# Shaping a minibinder against an Ecp2 domain protein from Sordaria

Target, an Ecp2 effector protein domain-containing protein from Sordaria (possibly a single domain of it): MRVSTLMTVVASTIGLANATAIPANTTLSARDWPVLDATAGDWSVACTKDFDPPADNNHGTAVTMEIYYGINYLRTVPGQPEEHRNVCGRVSCSWKSAIYWCNEEKDHGLRLASYGDIADGAQAIMDKCEDGTDLRGKAVTSSGDGKKWSVVVVKAKC

Starting binder, a 94-residue minibinder: MSKKEKFNKEAYKRYKELKKKLDEIVEEIKNSGKLSDEEIMKLLKRYLKVVKEINKVLQKLPLSRKSKQEIYKEMLEKGAPVFKLYQKIKEKNQ

In silico complex, binder last:
């Protein structure tokens, strides 16, 4: 049952609305982005309300056990997540509990080495921010070459 | 034996020890028909703590990402009874 809700492996680097006029400068695709160093640096973790959530008005907390499941799930997922500049993608959602990752760079896309890197960020949030059954937080890191990205754990509609 | 070979041997031994602990916890949970919801949640937390330790050890082993993913898939499958039990507790609280 929960397996069927593991649907959102996709790095949503796309919007159909990205279909654009045909200017010569419409871009190199996100798919040409170099893969970031898999050894993410230290995590800077903020709990609760000290960040803007990726979705509208998501100030609620996630359910801790659903995030544990999401963390374990993400470590099984093949492929390399991608996100356009300043965009968050949702990579897990179960029982109103979601994990996102966000490209914090303002002017270029990022590609992570694995979904396990996102799971590491969610684990860092779990380690610092868990309060019984509730969990909400954001973990920010930099790659070896200074590229900034983050993981967010919040309540969300699945 | 080289320093690298000794390090890898020790990490692999630790992984096997943790895997045994994980299997034991799964068996406790499978046999948990008379445990309270609180006792079940304690077992689930212990299970997840062991999974976290396994992840730390796997990061030390010279395994490909694909090989690590296969190990995580096996652990997720073995843990399915853990999450089914948790789902029953959650449904009672709906």
């Amino acid at each position: 049952m929960r397996v069927s809700t593991l649907m959102t492996v996709v790095a949503s680097t796309i919007g159909l609305a990205n279909a654009t006029a045909i200017p010569a400068n419409t871009t190199l695709s996100a798919r040409d982005w170099p893969v970031l160093d898999a050894t993410a640096g230290d995590w800077s973790v903020a709990c609760t309300k000290d960040f803007d959530p990726p979705a509208d008005n998501n100030h609620g907390t996630a359910v801790t056990m659903e995030i544990y499941y999401g963390i374990n799930y993400l470590r099984t997922v093949p492929g390399q997540p991608e996100e356009h500049r300043n965009v968050c993608g949702r990579v897990s959602c179960s029982w109103k509990s979601a994990i996102y990752w966000c490209n914090e760079e303002k002017d270029h896309g990022l590609r992570l080495a694995s979904y396990g890197d996102i799971a590491d960020g969610a684990q860092a949030i779990m380690d610092k921010c868990e309060d019984g059954t509730d969990l909400r937080g954001k973990a920010v890191t930099s790659s070896g070459d200074g590229k900034k990205w983050s993981v967010v754990v919040v309540k969300a509609k699945c | 034996m080289s320093k690298k070979e000794k390090f890898n041997k020790e990490a692999y031994k630790r992984y096997k020890e943790l895997k045994k602990k994980l299997d034991e916890i799964v068996e406790e949970i499978k046999n948990s028909g008379k445990l309270s919801d609180e006792e079940i949640m304690k077992l689930l937390k212990r299970y997840l703590k062991v999974v976290k330790e396994i992840n730390k050890v796997l990061q030390k082993l010279p395994l490909s990402r694909k090989s690590k993913q296969e190990i995580y898939k096996e652990m997720l499958e073995k843990g399915a009874p853990v999450f089914k039990l948790y789902q029953k507790i959650k449904e009672k609280n709906q």

The site was mostly helical. The target's M65, Y68 and Y69 offered a hydrophobic patch, with E66 and W95 toward one end and Q123 and D127 toward the other. Its N72, R75 and T76 added polar groups. The binder met this surface with its second and third helices.

All structures and binding changes described here were computational predictions, not experimental observations. Each design was compared with its parent, the best design up to that point.

## 1. Y15F and L76R

In the starting binder, Y15 on helix 1 made no lasting contact with the target, while L76 on helix 3 rested against the target's Y69 and T76. Our calculations indicated that Y15F with L76R disfavored complex formation, and the parent was kept.

No reliable binding arrangement emerged. A long, charged arginine may have fitted poorly where leucine had lain, though an effect of Y15F on the fold could not be excluded.

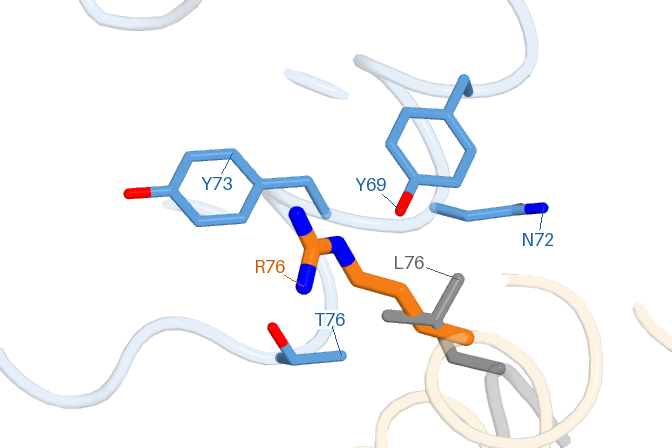
L76R is shown near target Y69, N72, Y73 and T76, with the old side chain gray, the new one orange and target residues blue. Each close-up shows one of several predicted models, with close polar atoms joined by dashes; the text counts only contacts that most of the models share.

## 2. L48N

The binder's L48, on helix 2, lay against the target's M65 and Y68. With L48N, predicted binding suffered, and the mutation was set aside.

Asparagine still reached both residues. A polar amide is costly to bury without a hydrogen-bond partner, which may have mattered in this parent.

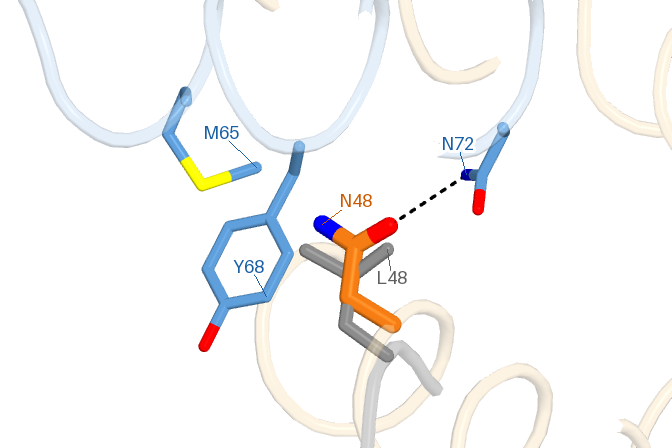
L48N is shown with target M65, Y68 and N72.

## 3. L48M and K73H

This design replaced the binder's L48, beside target M65 and Y68, and its K73, which leaned from helix 3 onto target T76. The L48M and K73H changes were predicted to hurt binding and were dropped.

Methionine kept leucine's partners, but histidine made no lasting contact. The binder also moved: its F83 reached target M65, and its K90 lost a salt bridge to target E66. Those losses plausibly outweighed the gain, though neither mutation could be singled out.

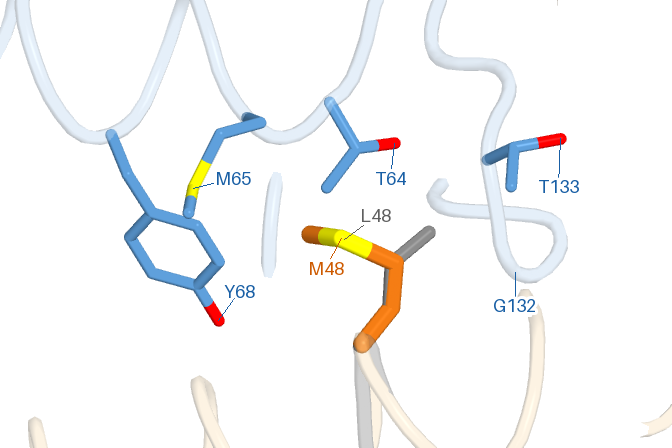
L48M is shown with target T64, M65, Y68, G132 and T133, the old binder superimposed on the new pose.

## 4. K52Q and K90R

On binder helix 2, K52 touched target Q123 and formed a salt bridge with D127. On helix 3, K90 paired with target E66 and lay against W95. Our calculations indicated that K52Q with K90R favored complex formation, and this design became the parent.

Glutamine gave up the salt bridge but hydrogen-bonded to target Q123, and the binder's K45 gained a salt bridge to target E130. Arginine retained both of lysine's partners. Its flat, charged guanidinium group may have suited an acid next to an aromatic ring, but the credit belonged to the pair.

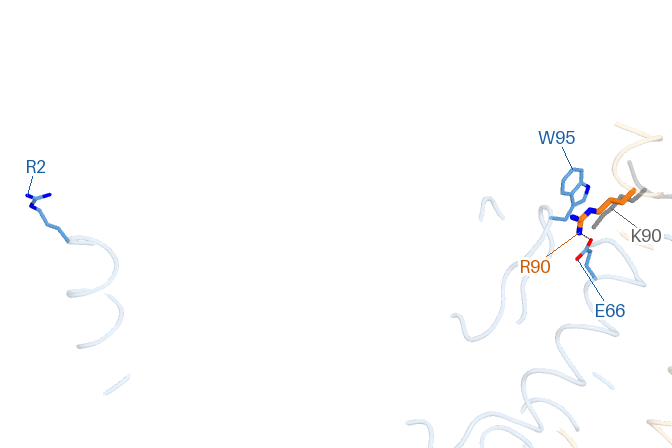
K90R is shown with target R2, E66 and W95.

## 5. Y86L and R90K

The binder's Y86, on helix 3, covered target M65 and E66 and hydrogen-bonded to the latter. One turn along, R90 engaged target E66 and W95. With Y86L and R90K, modelled binding suffered severely, so the parent stayed.

The complex could not be modelled with confidence. Lysine had been workable at position 90 in the starting binder, so suspicion fell mainly on leucine, which lacks tyrosine's reach and hydroxyl group.

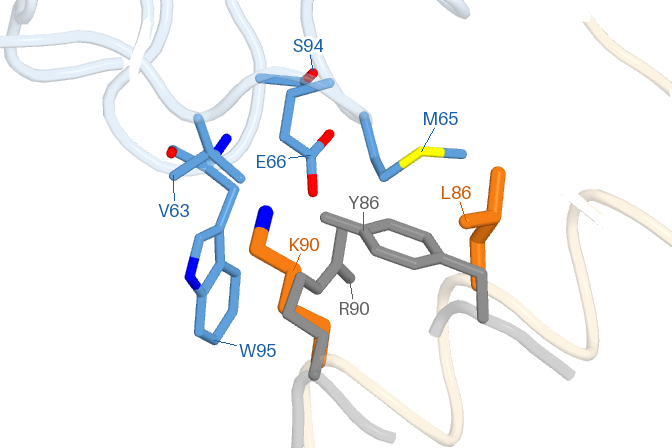
Y86L and R90K are shown with target V63, M65, E66, S94 and W95, the variant superimposed on the earlier design's pose.

## 6. Q69G and Y86M

The binder's Q69, on helix 3, hydrogen-bonded to the backbone of target V77, while Y86 contacted target M65 and E66. The Q69G and Y86M changes were predicted to hurt binding greatly and were discarded.

No dependable placement was found. Neither new side chain could supply the original hydrogen bond, and glycine tends to destabilize helices, so both mutations may have contributed.

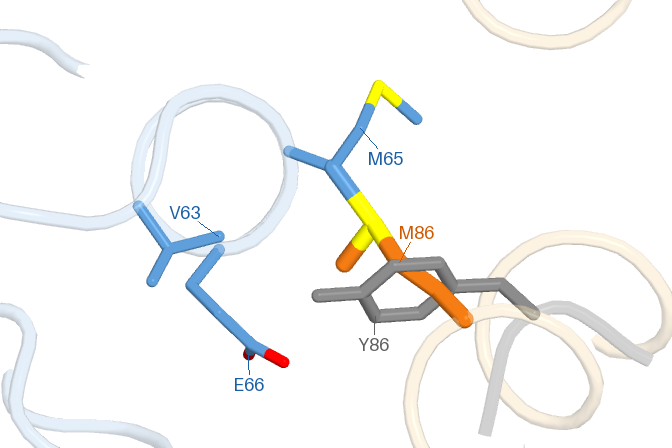
Y86M is shown with target V63, M65 and E66.

## 7. L44F and R90E

The binder's L44, on helix 2, touched target M65, and R90 sat against target E66 and W95. Our calculations indicated that L44F with R90E strongly disfavored complex formation, leaving the parent in place.

The binder's position was again uncertain. Glutamate would have put a negative charge beside target E66, likely turning attraction into repulsion. The bulkier phenylalanine could also have played a part.

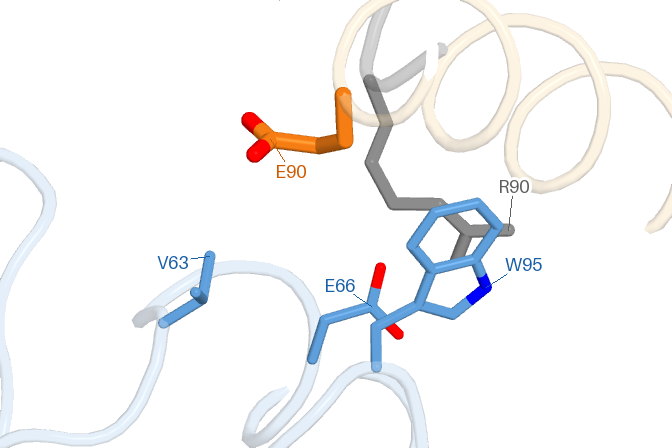
R90E is shown with target V63, E66 and W95.

## 8. L48N

The binder's L48 still contacted target M65 and Y68, but the parent now carried Q52 and R90. On this background, L48N improved predicted binding and was carried forward.

Asparagine touched only target Y68, and the binder's Q52 lost its hydrogen bond to target Q123. These contacts did not explain the gain. Set beside design 2, the result suggested that a mutation's value can depend on the rest of the binder.

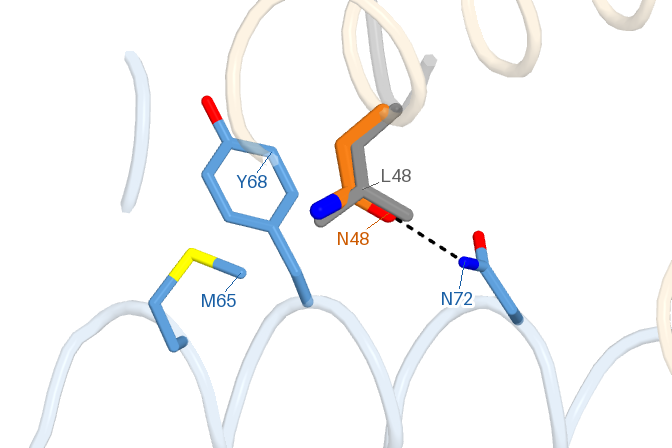
L48N is shown beside target M65, Y68 and N72.

## 9. S67Q and L76N

On binder helix 3, S67 had no persistent target partner, whereas L76 touched target Y69, N72 and T76. The S67Q and L76N changes were predicted to help binding, and both entered the parent.

Q67 likewise stayed clear of the target. N76 settled against target N72 and hydrogen-bonded to its backbone. The binder's N48 gained a hydrogen bond to target Y69, and its Y86 reached the same tyrosine, while its L44 drew away from target M65. A compact amide may have suited this spot better than leucine or arginine, although S67Q was never tested separately.

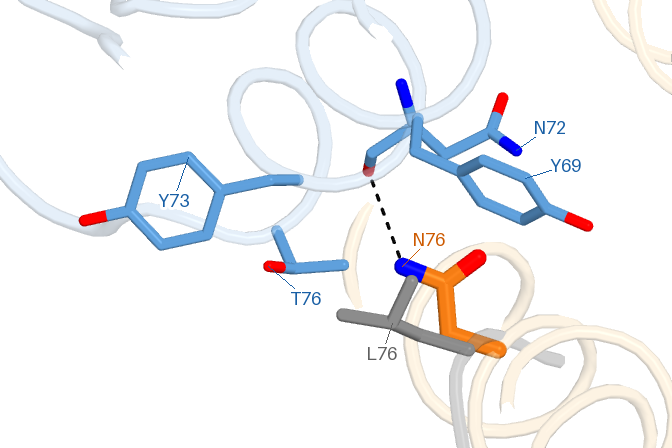
L76N is shown with target Y69, N72, Y73 and T76.

## 10. L44F and Y86M

The binder's L44 now only grazed target M65. Its Y86 spanned target M65, E66 and Y69, still hydrogen-bonding to E66. Our calculations indicated that L44F with Y86M disfavored complex formation, and neither was kept.

Phenylalanine reached target M65 and Y68, but methionine retained only M65. The binder shifted, separating its N48 from target Y69, Q52 from target Y68, and K56 from target D127. Extra hydrophobic contact apparently did not make up for these losses. As in designs 5 and 6, removing Y86 accompanied a setback.

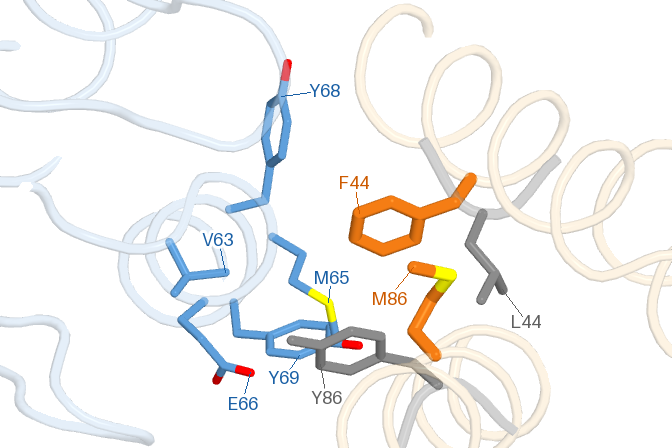
Y86M and L44F are shown with target V63, M65, E66, Y68 and Y69.

## 11. R90V

The binder's R90 lay against target E66 and W95, forming a salt bridge with the glutamate. With R90V alone, computed binding suffered badly, and the parent was retained.

No credible complex was obtained. Short, uncharged valine could not pair with target E66 and probably fell short of W95. Together with the lysine and glutamate variants, this pointed to a need for a long, positive side chain.

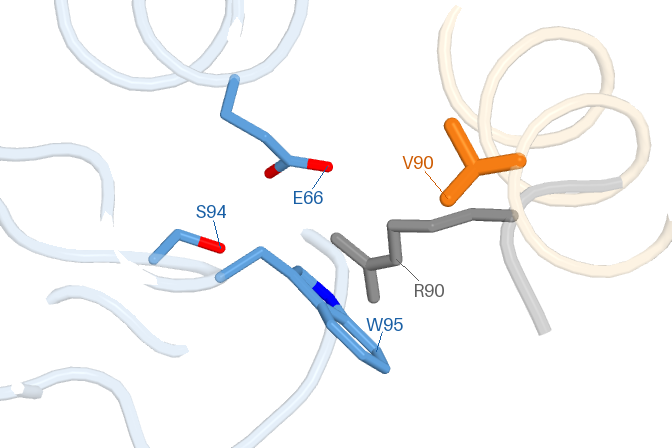
R90V is shown with target E66, S94 and W95.

## 12. K45Y and N55A

On binder helix 2, K45 touched target Y68, formed a salt bridge with E130 and hydrogen-bonded to the backbone of G132. The binder's N55 rested against target R75. The K45Y and N55A changes were predicted to help binding, making this the new parent.

Tyrosine exchanged lysine's polar bonds for contact with both target M65 and Y68, while alanine still touched R75. An aromatic ring plausibly covered the hydrophobic patch better, and alanine favors helices, but their contributions were not separated.

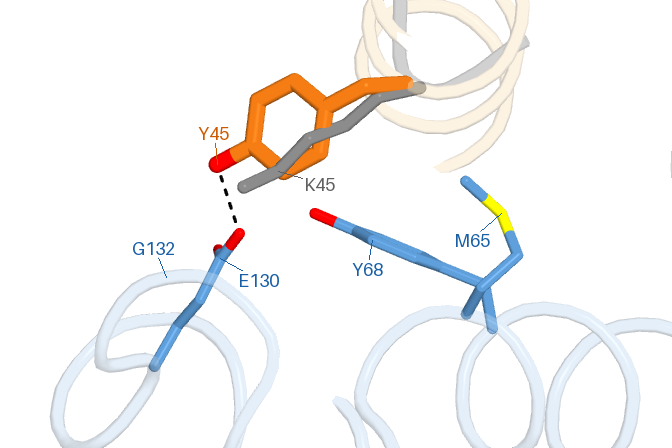
K45Y is shown with target M65, Y68, E130 and G132.

## 13. Q52R and F83T

The binder's Q52 touched target Y68 and Q123, hydrogen-bonded to N72, and made a backbone hydrogen bond with Q123. Its F83, on helix 3, lay against target Y69. Our calculations indicated that Q52R with F83T was roughly neutral toward complex formation, so the parent stood.

Arginine lost the bond to target N72 but hydrogen-bonded to Y68, reached M126 and formed salt bridges with D127 and E130. Threonine still touched target Y69, and the binder's Q69 bonded to the backbone of target T76. However, binder K49 lost target E130, binder A55 lost target R75, and binder R65 lost target S114. Gains and losses seemed to cancel.

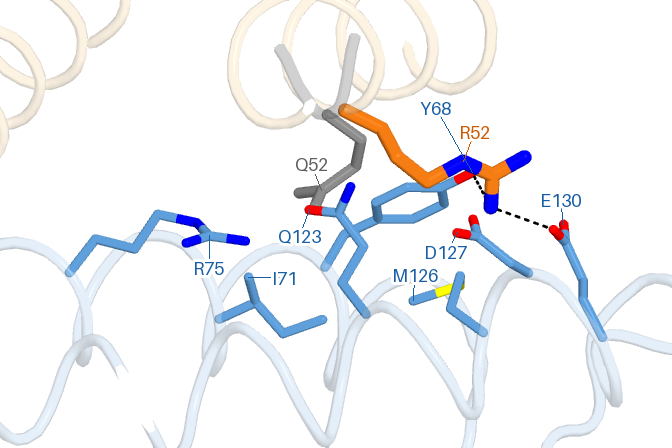
Q52R is shown with target Y68, I71, R75, Q123, M126, D127 and E130.

## 14. K56S and F83L

The binder's K56, on helix 2, touched target Q123 and paired with D127, while F83 contacted target Y69. With K56S and F83L, predicted binding was essentially unaffected, and the mutations were not adopted.

Serine traded the salt bridge for a hydrogen bond to target Q123, and leucine maintained contact with Y69. The binder's Q69 again bonded to the backbone of target T76. The new polar bonds may have offset the lost charge pair.

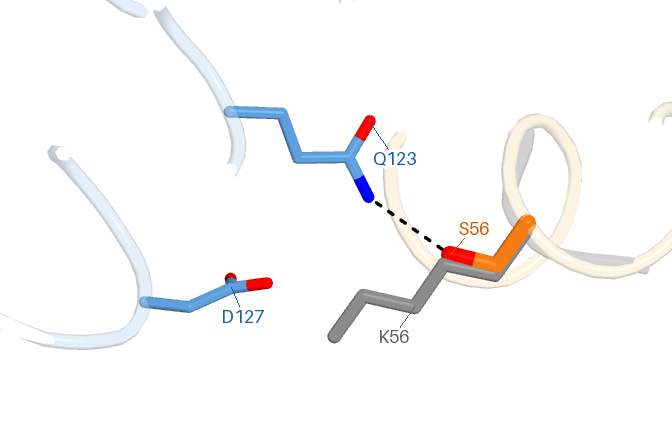
K56S is shown with target Q123 and D127.

## 15. Y12K

The binder's Y12, on helix 1, had no regular contact with the target. The Y12K change was predicted to be about neutral for binding, and the parent remained.

Lysine made no lasting contact either, consistent with a position outside the interface.

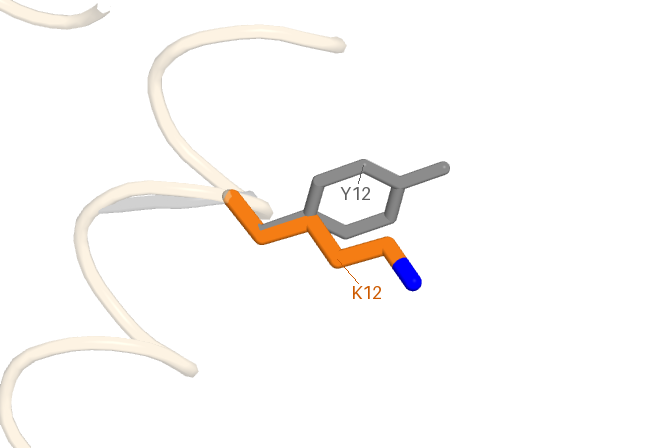
Y12K is shown with no target residue near enough to be drawn.

## The resulting binder

The best overall was design 12: MSKKEKFNKEAYKRYKELKKKLDEIVEEIKNSGKLSDEEIMKLLYRYNKVVQEIAKVLQKLPLSRKQKQEIYKEMNEKGAPVFKLYQKIREKNQ

It carried K45Y, L48N, K52Q, N55A, S67Q, L76N and K90R. Its interface was modelled with confidence, and its predicted binding was far better than that of the starting binder.

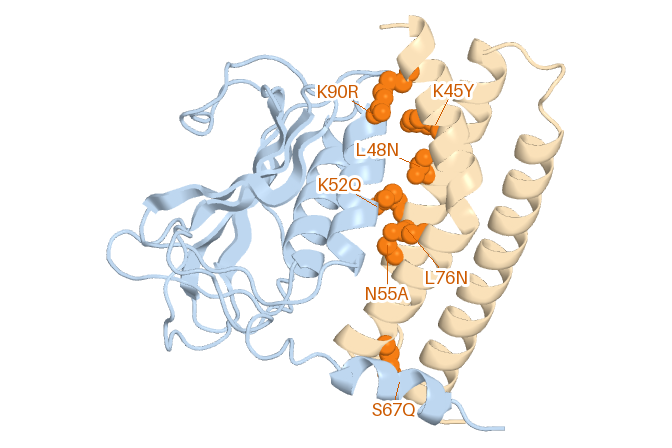
The final complex is shown with the target pale blue, the binder pale orange and side chains that differ from the start as orange spheres.

## What the predictions favored

The clearest preference lay around target E66 and W95. The predictions favored a long, positive side chain at binder position 90, with arginine in the best design. They also favored tyrosine at 86, whose ring covered target M65 and Y69 while its hydroxyl could bond to E66. Valine at 90 was the clearest thing to avoid. Glutamate there, and leucine or methionine at 86, also fared poorly, though always alongside another mutation.

Across the middle, the favored designs placed an aromatic ring at binder position 45 against target M65 and Y68. Neutral amides at 48, 52 and 76 hydrogen-bonded around target Y69 and N72, although asparagine at 48 helped only on the later background. Designs with phenylalanine at 44, glycine at 69 or arginine at 76 were disfavored, each as part of a pair.

At the rim, binder K49, K56 and R65 met the target's E130, D127 and D117, respectively. Added salt bridges in this region brought no net predicted gain in design 13, and binder positions 56 and 83 appeared tolerant of smaller side chains.